# Side-chain changes in a minibinder for a Campylobacter IMPACT family protein

The target was an IMPACT family protein from Campylobacter.

Target sequence: MQTISSLYTARYEIKKSLFIAHLSPFNEFKNLLNTLKKEHSKAVHFVWAYRFLNENHQIAEDKSDDGEPKNTSALPCLNVLRGKELVNISVIVVRYFGGVKLGTGGLVRAYGEAVNLVVKEAILEPFEFKESLKFSLSFKNVSKMEHFLKKNNITFQKEFKETHIIFKLKLSQKEKVEFESFSKAFKPQDFKLLS

Starting binder sequence: SAEAFKKILESFLESGYENLSDEELIEALYLIFRRGARIGQVKMFRKFFKKVVKKLSPERRKKMEKAYRKWLKEYREAKKKQ

Modelled complex:
Amino acid sequence: MQTISSLYTARYEIKKSLFIAHLSPFNEFKNLLNTLKKEHSKAVHFVWAYRFLNENHQIAEDKSDDGEPKNTSALPCLNVLRGKELVNISVIVVRYFGGVKLGTGGLVRAYGEAVNLVVKEAILEPFEFKESLKFSLSFKNVSKMEHFLKKNNITFQKEFKETHIIFKLKLSQKEKVEFESFSKAFKPQDFKLLS
Amino acid sequence: SAEAFKKILESFLESGYENLSDEELIEALYLIFRRGARIGQVKMFRKFFKKVVKKLSPERRKKMEKAYRKWLKEYREAKKKQ
């Protein structure tokens, strides 16, 4: 499975209709849709699809034709995302009508091609499922822990308690293996997993 | 309780607190000061604080003492309004 960490845009024109595909991380979907509707006030359709992993580690999908004939626009977009095994990702295709009708087959091909183009331009990354990890750490080990976390580009939150610090991380499977190896060196009185 | 507070202070002295940044150390000490103040043990905190700063460089000690004086002033002013 693959994903993206940035916004990508591509344009596709056929029979004077313009299709502008926007591929983004799923967490940006709602804000991007609202922004595009404001910026493209003359566009006739804002077709979209997304795929993400829910809290149960299951693929959740949804789509909208936004007034295009059923299954001629959003389904082709979603099928491109499915075929590339893309997750935690959304696509929004802004359409300007060019005065020439494309027919249902033409719409399927146009939306599919617009999404194919933006996926081609995207830098696809391996999908990394991240787990939350919570632990307590003695003050004497804070600098060593922060050095490890920063060196490995792991974001963290810390909360001071009176005699120790609570750390909260999100780790990929690879990062978790590395963290477990690193943390073995701590004595039980200095490091405790909490969740 | 005063006994529970004493255990917290003893644990802190063995915590490796000298490895914290100045801002982090001030934050940790303030949490302990507030607990001491809530249970009427500011005198116990003062004795503990002297032990804490003794391990610090003169520059760090000066910063911790400045913070402590501010907390103590605020505590005394709040107590007068009661």

All structures and binding outcomes here are predictions drawn from modelled interfaces, and none was measured.

## 1. I32Y

The change I32Y, in the binder's second helix, was predicted to weaken binding. Neither the starting design nor the variant could be placed reliably on the target, so no contacts explained the cost of the larger aromatic side chain. The starting design remained the current lead.

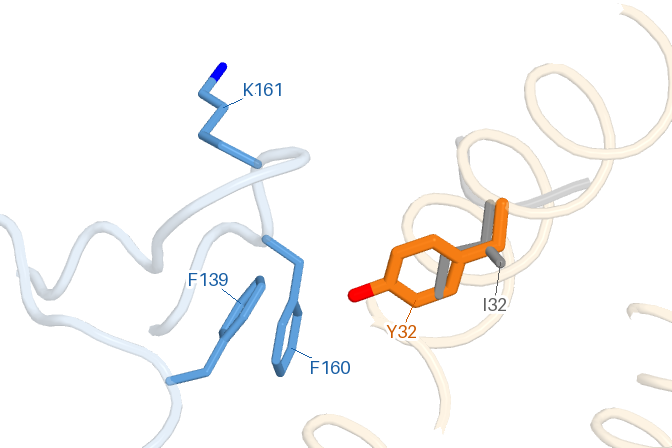
I32Y near target Phe139, Phe160 and Lys161, with the old side chain in gray, the new one in orange and target residues in blue. Here and below, any dashes link polar atoms that lie close in one sampled model; only those that persist from model to model count as bonds in the text.

## 2. L20V + R35M

With L20V + R35M, predicted affinity fell. The pair shortened a hydrophobic side chain in the loop between the first two helices and removed a positive charge from helix 2. The binder's position was still uncertain, leaving no structural explanation, and both changes were dropped.

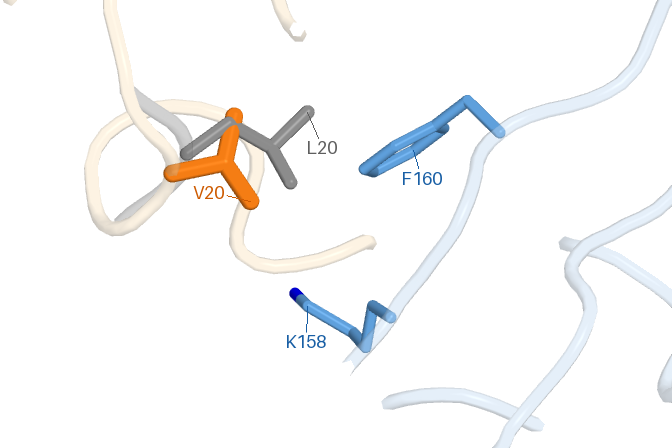
L20V beside target Lys158 and Phe160.

## 3. E24F

E24F was expected to hurt binding. Exchanging an acid on helix 2 for an aromatic ring added hydrophobic surface but gave no dependable binding mode from which to read a cause. The starting design was kept.

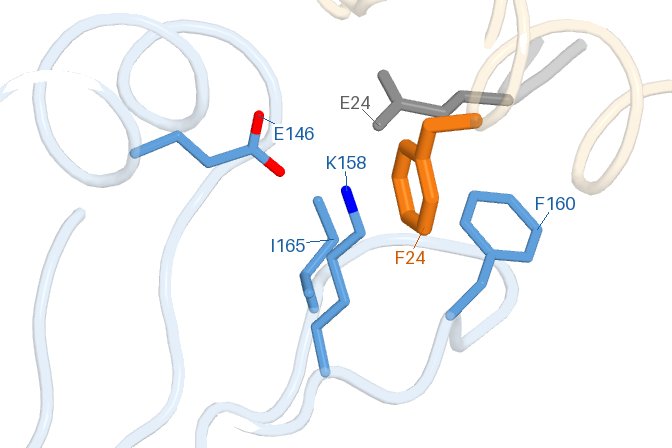
E24F with target Glu146, Lys158, Phe160 and Ile165.

## 4. I8V + S15Y

With I8V + S15Y, both in helix 1, the modelled interface improved, and the binder took a well-defined position for the first time. Its Val8 rested against target Phe139 and Thr163. Its Tyr15 lay on a hydrophobic patch formed by target Phe139, Val142, Phe160 and Ile165, and hydrogen-bonded to target Lys158.

An aromatic ring suits such a patch because it can shield several nonpolar side chains from water, while the smaller valine may have let the helix sit closer. The changes came together, so neither could be credited alone. This variant became the current lead.

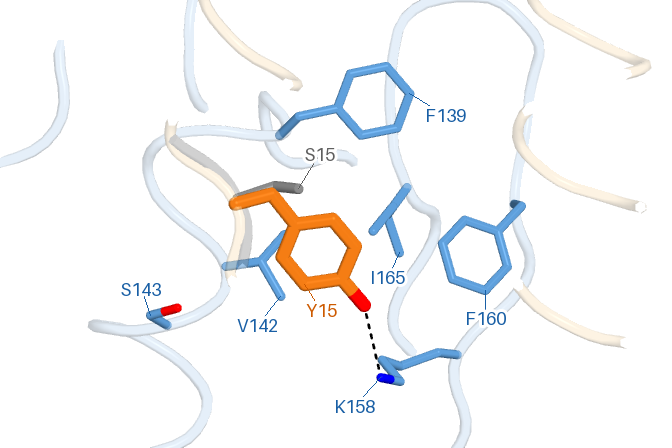
S15Y among target Phe139, Val142, Ser143, Lys158, Phe160 and Ile165.

## 5. R35L + R38E

Predicted affinity fell sharply with R35L + R38E. In the current lead, Arg35 lay against target Glu162 and Arg38 formed a salt bridge with it. The variant removed both positive charges from this part of helix 2, added a negative one, and no longer docked reliably. Lost attraction and new repulsion at the target's acid were a likely cause, and the pair was discarded.

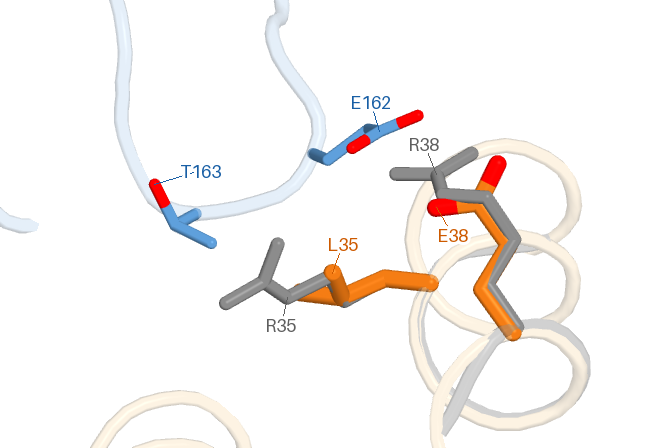
R35L + R38E near target Glu162 and Thr163.

## 6. V8N + S11L

V8N + S11L was predicted to weaken binding greatly. Binder Val8 had touched target Phe139 and Thr163, while binder Ser11 had hydrogen-bonded to the backbone of target Phe139 and Lys140. Asparagine brought a polar amide to a largely nonpolar contact, and leucine replaced a small hydroxyl-bearing side chain with a bulky one unable to hydrogen-bond. Either could explain why the binder's placement became uncertain, and neither was kept.

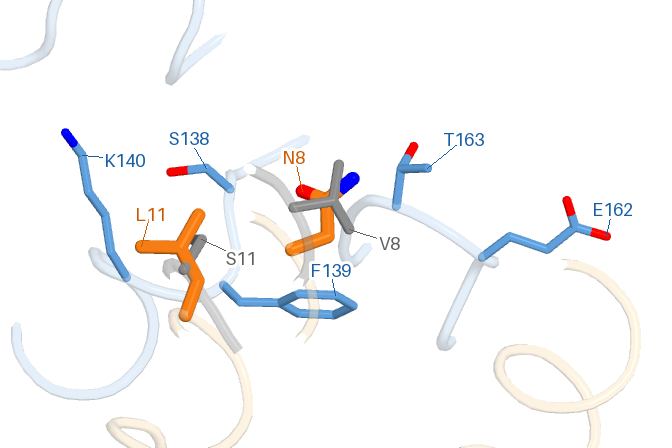
V8N + S11L with target Ser138, Phe139, Lys140, Glu162 and Thr163.

## 7. F12W + A28I

The modelled interface deteriorated severely with F12W + A28I. Phe12 on binder helix 1 had met target Phe139, and Ala28 on helix 2 had met target Phe160. Both replacements were larger, and the defined binding mode disappeared, suggesting that at least one site had little spare room even for a hydrophobic group. The current lead stood.

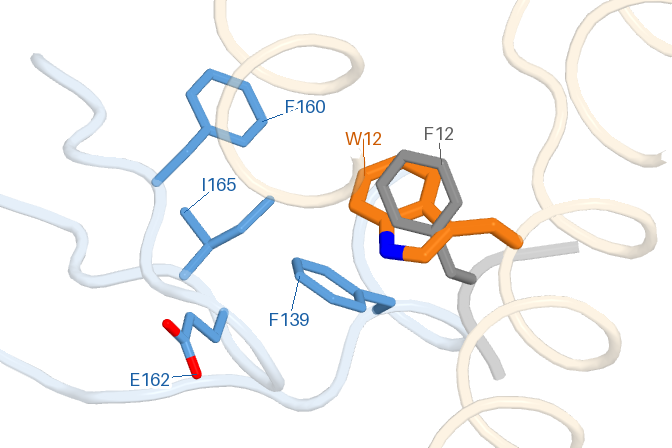
F12W beside target Phe139, Phe160, Glu162 and Ile165.

## 8. Y15F + G16L

Y15F + G16L was expected to hurt binding substantially. Phenylalanine kept the ring of binder Tyr15 but lacked the hydroxyl for bonding to target Lys158. Binder Gly16, in the loop just after helix 1, had only grazed target Ser143, but glycine permits backbone turns that leucine disfavors. A strained loop or the missing hydroxyl might therefore explain the variant's uncertain placement. It was set aside.

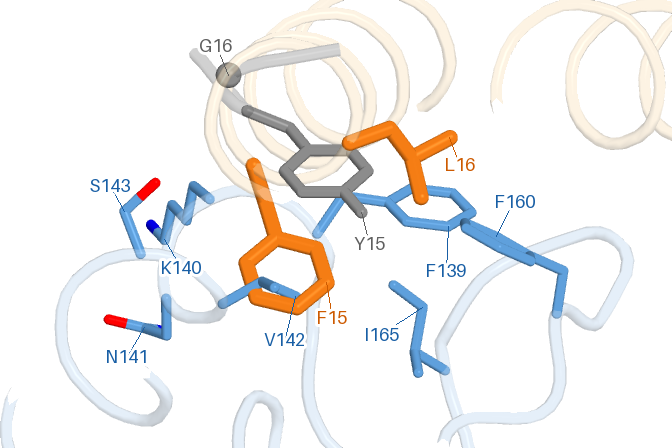
Y15F + G16L with target residues including Phe139, Val142, Ser143 and Phe160.

## 9. L20W

L20W alone caused a large fall in predicted affinity. Leu20 in the binder loop had leaned on target Phe160, whereas the tryptophan variant had no reliable position on the target. With binder Tyr15 already touching that same target ring, there may have been too little space for an indole. Leu20 was retained.

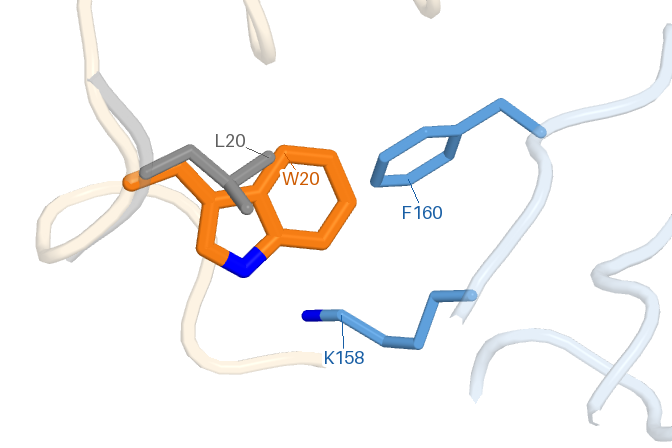
L20W near target Lys158 and Phe160.

## 10. Y15T + I32Y

With Y15T + I32Y, the modelled interface deteriorated markedly. Threonine was probably too short to cover the hydrophobic patch as binder Tyr15 had, and a tyrosine in place of binder Ile32 may have crowded its contact with target Phe139. The complex became poorly defined, the two effects could not be separated, and both changes were rejected.

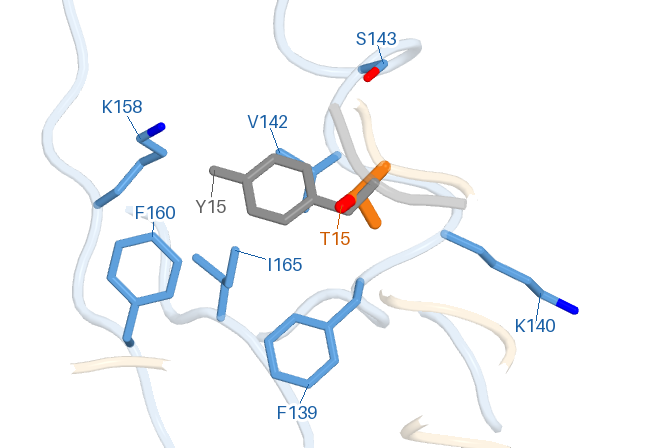
Y15T with target residues including Phe139, Val142, Lys158, Phe160 and Ile165.

## 11. L20Q

L20Q was predicted to weaken binding. Binder Gln20 gave up leucine's contact with target Phe160 and hydrogen-bonded to target Lys158, while binder Tyr15 lost its own bond to that lysine. In effect, one hydrogen bond replaced another and a nonpolar contact was lost, which probably accounted for the decline. The current lead was unchanged.

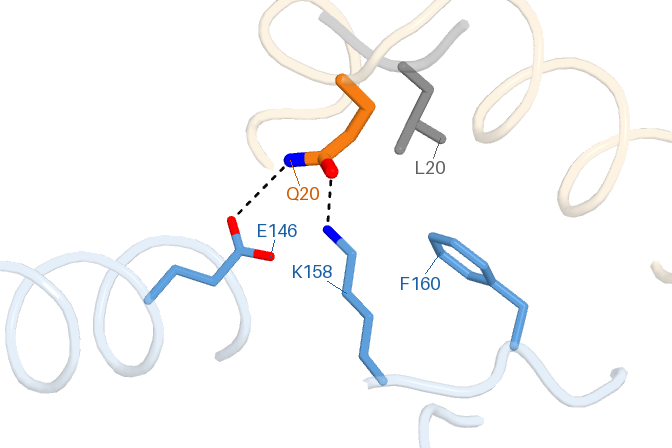
L20Q beside target Glu146, Lys158 and Phe160.

## 12. S21T

Predicted affinity rose with S21T. Neither serine nor threonine at this loop position made a persistent contact with the target, so the contacts did not explain the gain. The branched threonine might have steadied the loop, although this was conjecture. The change joined I8V + S15Y in the current lead.

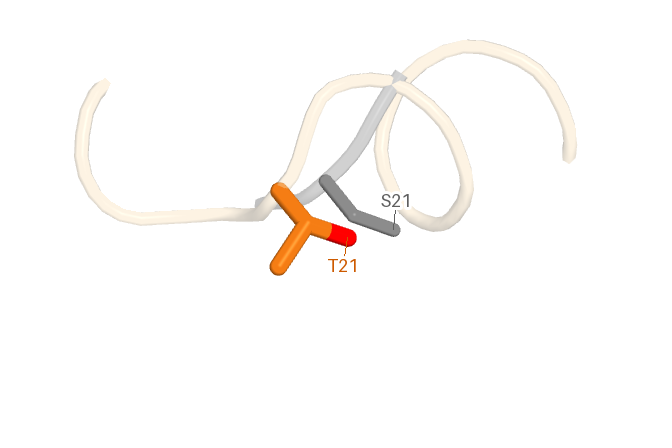
S21T, with no target residue near enough to be drawn.

## 13. L20W + Y30R

L20W + Y30R was expected to hurt binding severely. Binder Leu20 had contacted target Phe160, whereas Tyr30 on helix 2 had no lasting target contact. The variant could not be docked with confidence, as in round 9, and crowding between binder Trp20 and Tyr15 was again plausible. An effect of Arg30 on the binder's own fold could not be excluded. Neither change was carried forward.

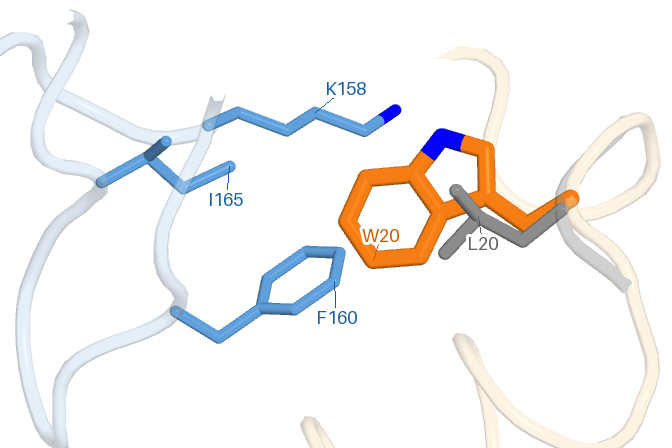
L20W with target Lys158, Phe160 and Ile165.

## 14. E14Q + Y15V

Predicted affinity dropped steeply with E14Q + Y15V. Binder Glu14 had lain against target Lys140, and glutamine removed the complementary charge. Valine at binder position 15 was hydrophobic but lacked tyrosine's reach across the patch and, like threonine, is branched close to the backbone, which suits helices poorly. Any of these might have cost the variant its defined position, and the current lead was retained.

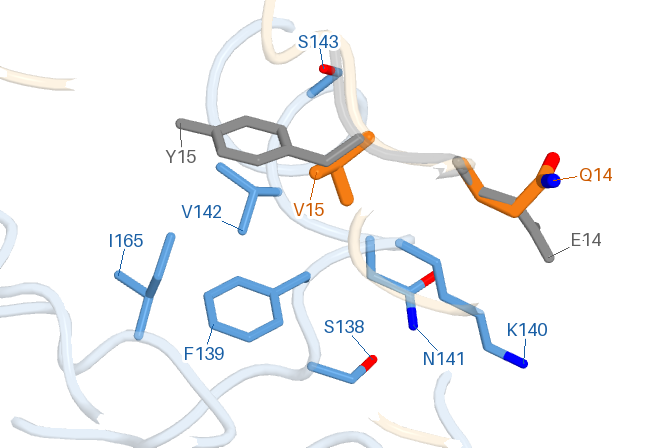
E14Q + Y15V near target residues including Phe139, Lys140, Val142 and Ile165.

## 15. Y15S + L20W

Y15S + L20W was predicted to strengthen binding. Binder Trp20 kept leucine's contact with target Phe160 and took over target Val142 and Ile165 from the departed tyrosine. Binder Ser15 still touched target Phe139, and its backbone hydrogen-bonded to that of target Ser143. On helix 2, Glu24 gained a salt bridge with target Lys158, and Glu27 came against target Phe160.

Tryptophan had fared poorly in both rounds that left Tyr15 in place, as had the variants that shrank Tyr15 while keeping Leu20. The simplest inference was that the patch accommodated one large aromatic side chain, supplied from either position, but not two. This variant became the current lead.

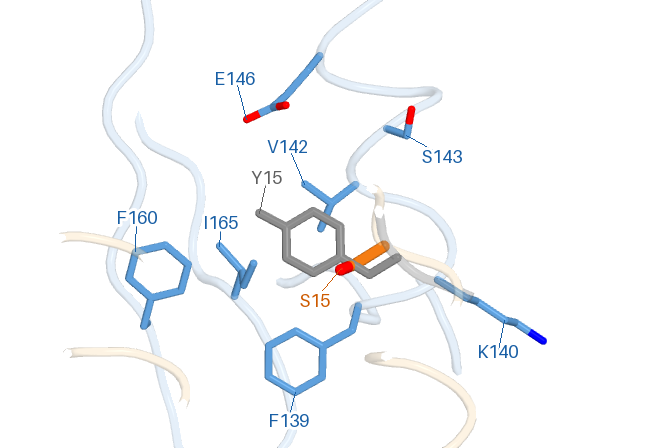
Y15S among target residues including Phe139, Val142, Ser143, Phe160 and Ile165.

## 16. E14D + L31D

The modelled interface deteriorated greatly with E14D + L31D. Leu31 on binder helix 2 had lain along target Phe160, Lys161 and Glu162, so aspartate would have put a negative charge beside both a nonpolar ring and another acid. Shortening binder Glu14 preserved its charge but may have loosened its contact with target Lys140. No reliable complex remained to distinguish these explanations, and the pair was dropped.

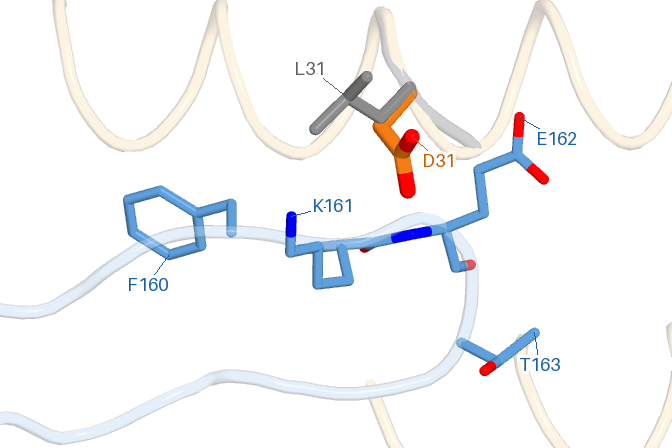
L31D beside target Phe160, Lys161, Glu162 and Thr163.

## 17. E24F + L31F

With E24F + L31F, predicted affinity fell heavily, although the binder still docked. Its Phe24 touched target Lys158, Glu159, Phe160 and Ile165 but could not form glutamate's salt bridge. Its Phe31 kept target Phe160 while losing Lys161 and Glu162.

Elsewhere, binder Phe12 and Ile32 gained contact with target Phe160 as binder Trp20 and Glu27 lost it, and binder Ser11 lost its hydrogen bond to the backbone of target Phe139. The added rings appeared to have shifted the interface, trading specific polar interactions for less favorable packing. The changes were not adopted.

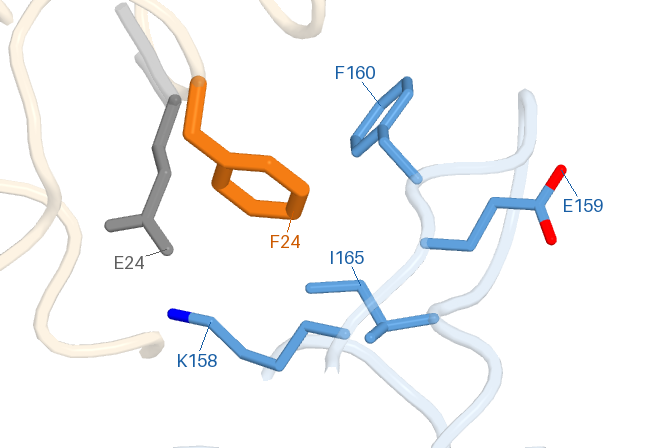
E24F with target Lys158, Glu159, Phe160 and Ile165.

## Final design and target preferences

The best design came from round 15, and its predicted binding was far stronger than that of the start. Because position 15 had returned to serine, its net changes were I8V + L20W + S21T.

Final binder sequence: SAEAFKKVLESFLESGYENWTDEELIEALYLIFRRGARIGQVKMFRKFFKKVVKKLSPERRKKMEKAYRKWLKEYREAKKKQ

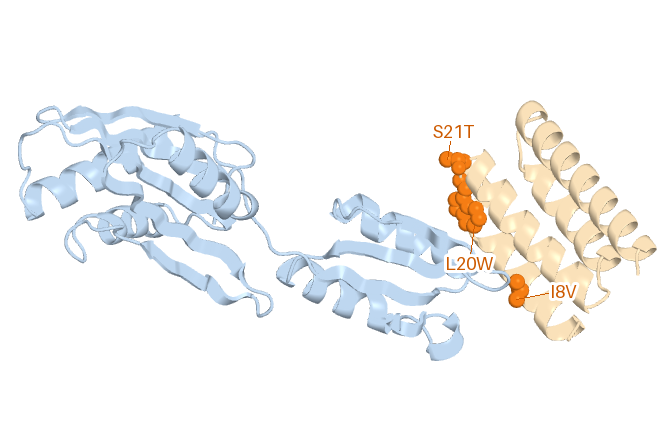
The final complex, with the target in pale blue, the binder in pale orange and side chains that differ from the start as orange spheres.

The predictions favored a closely fitted hydrophobic center around target Phe139 and Phe160. Binder Val8, Phe12 and Ile32 met the first ring, while Trp20, Ala28 and Leu31 met the second. The patch extending to target Val142 and Ile165 was best served by a single large aromatic, with tryptophan at binder position 20 and a small serine at 15 preferred to Tyr15 with Leu20.

Around this center, the favored design used Ser11 and the backbone of Ser15 to hydrogen-bond to the target backbone. It also matched charges, with binder Glu14 beside target Lys140, binder Glu24 paired with target Lys158, and binder Arg35 and Arg38 paired with target Glu162. Threonine was preferred to serine at binder position 21 without any steady target contact.

The predictions argued against large aromatics at both binder positions 15 and 20, and against glutamine at 20. With less certainty, since these changes came in pairs, they also disfavored polar groups at 8 or 31, extra bulk at 11, 12, 16, 28, 31 or 32, and loss of the complementary charges.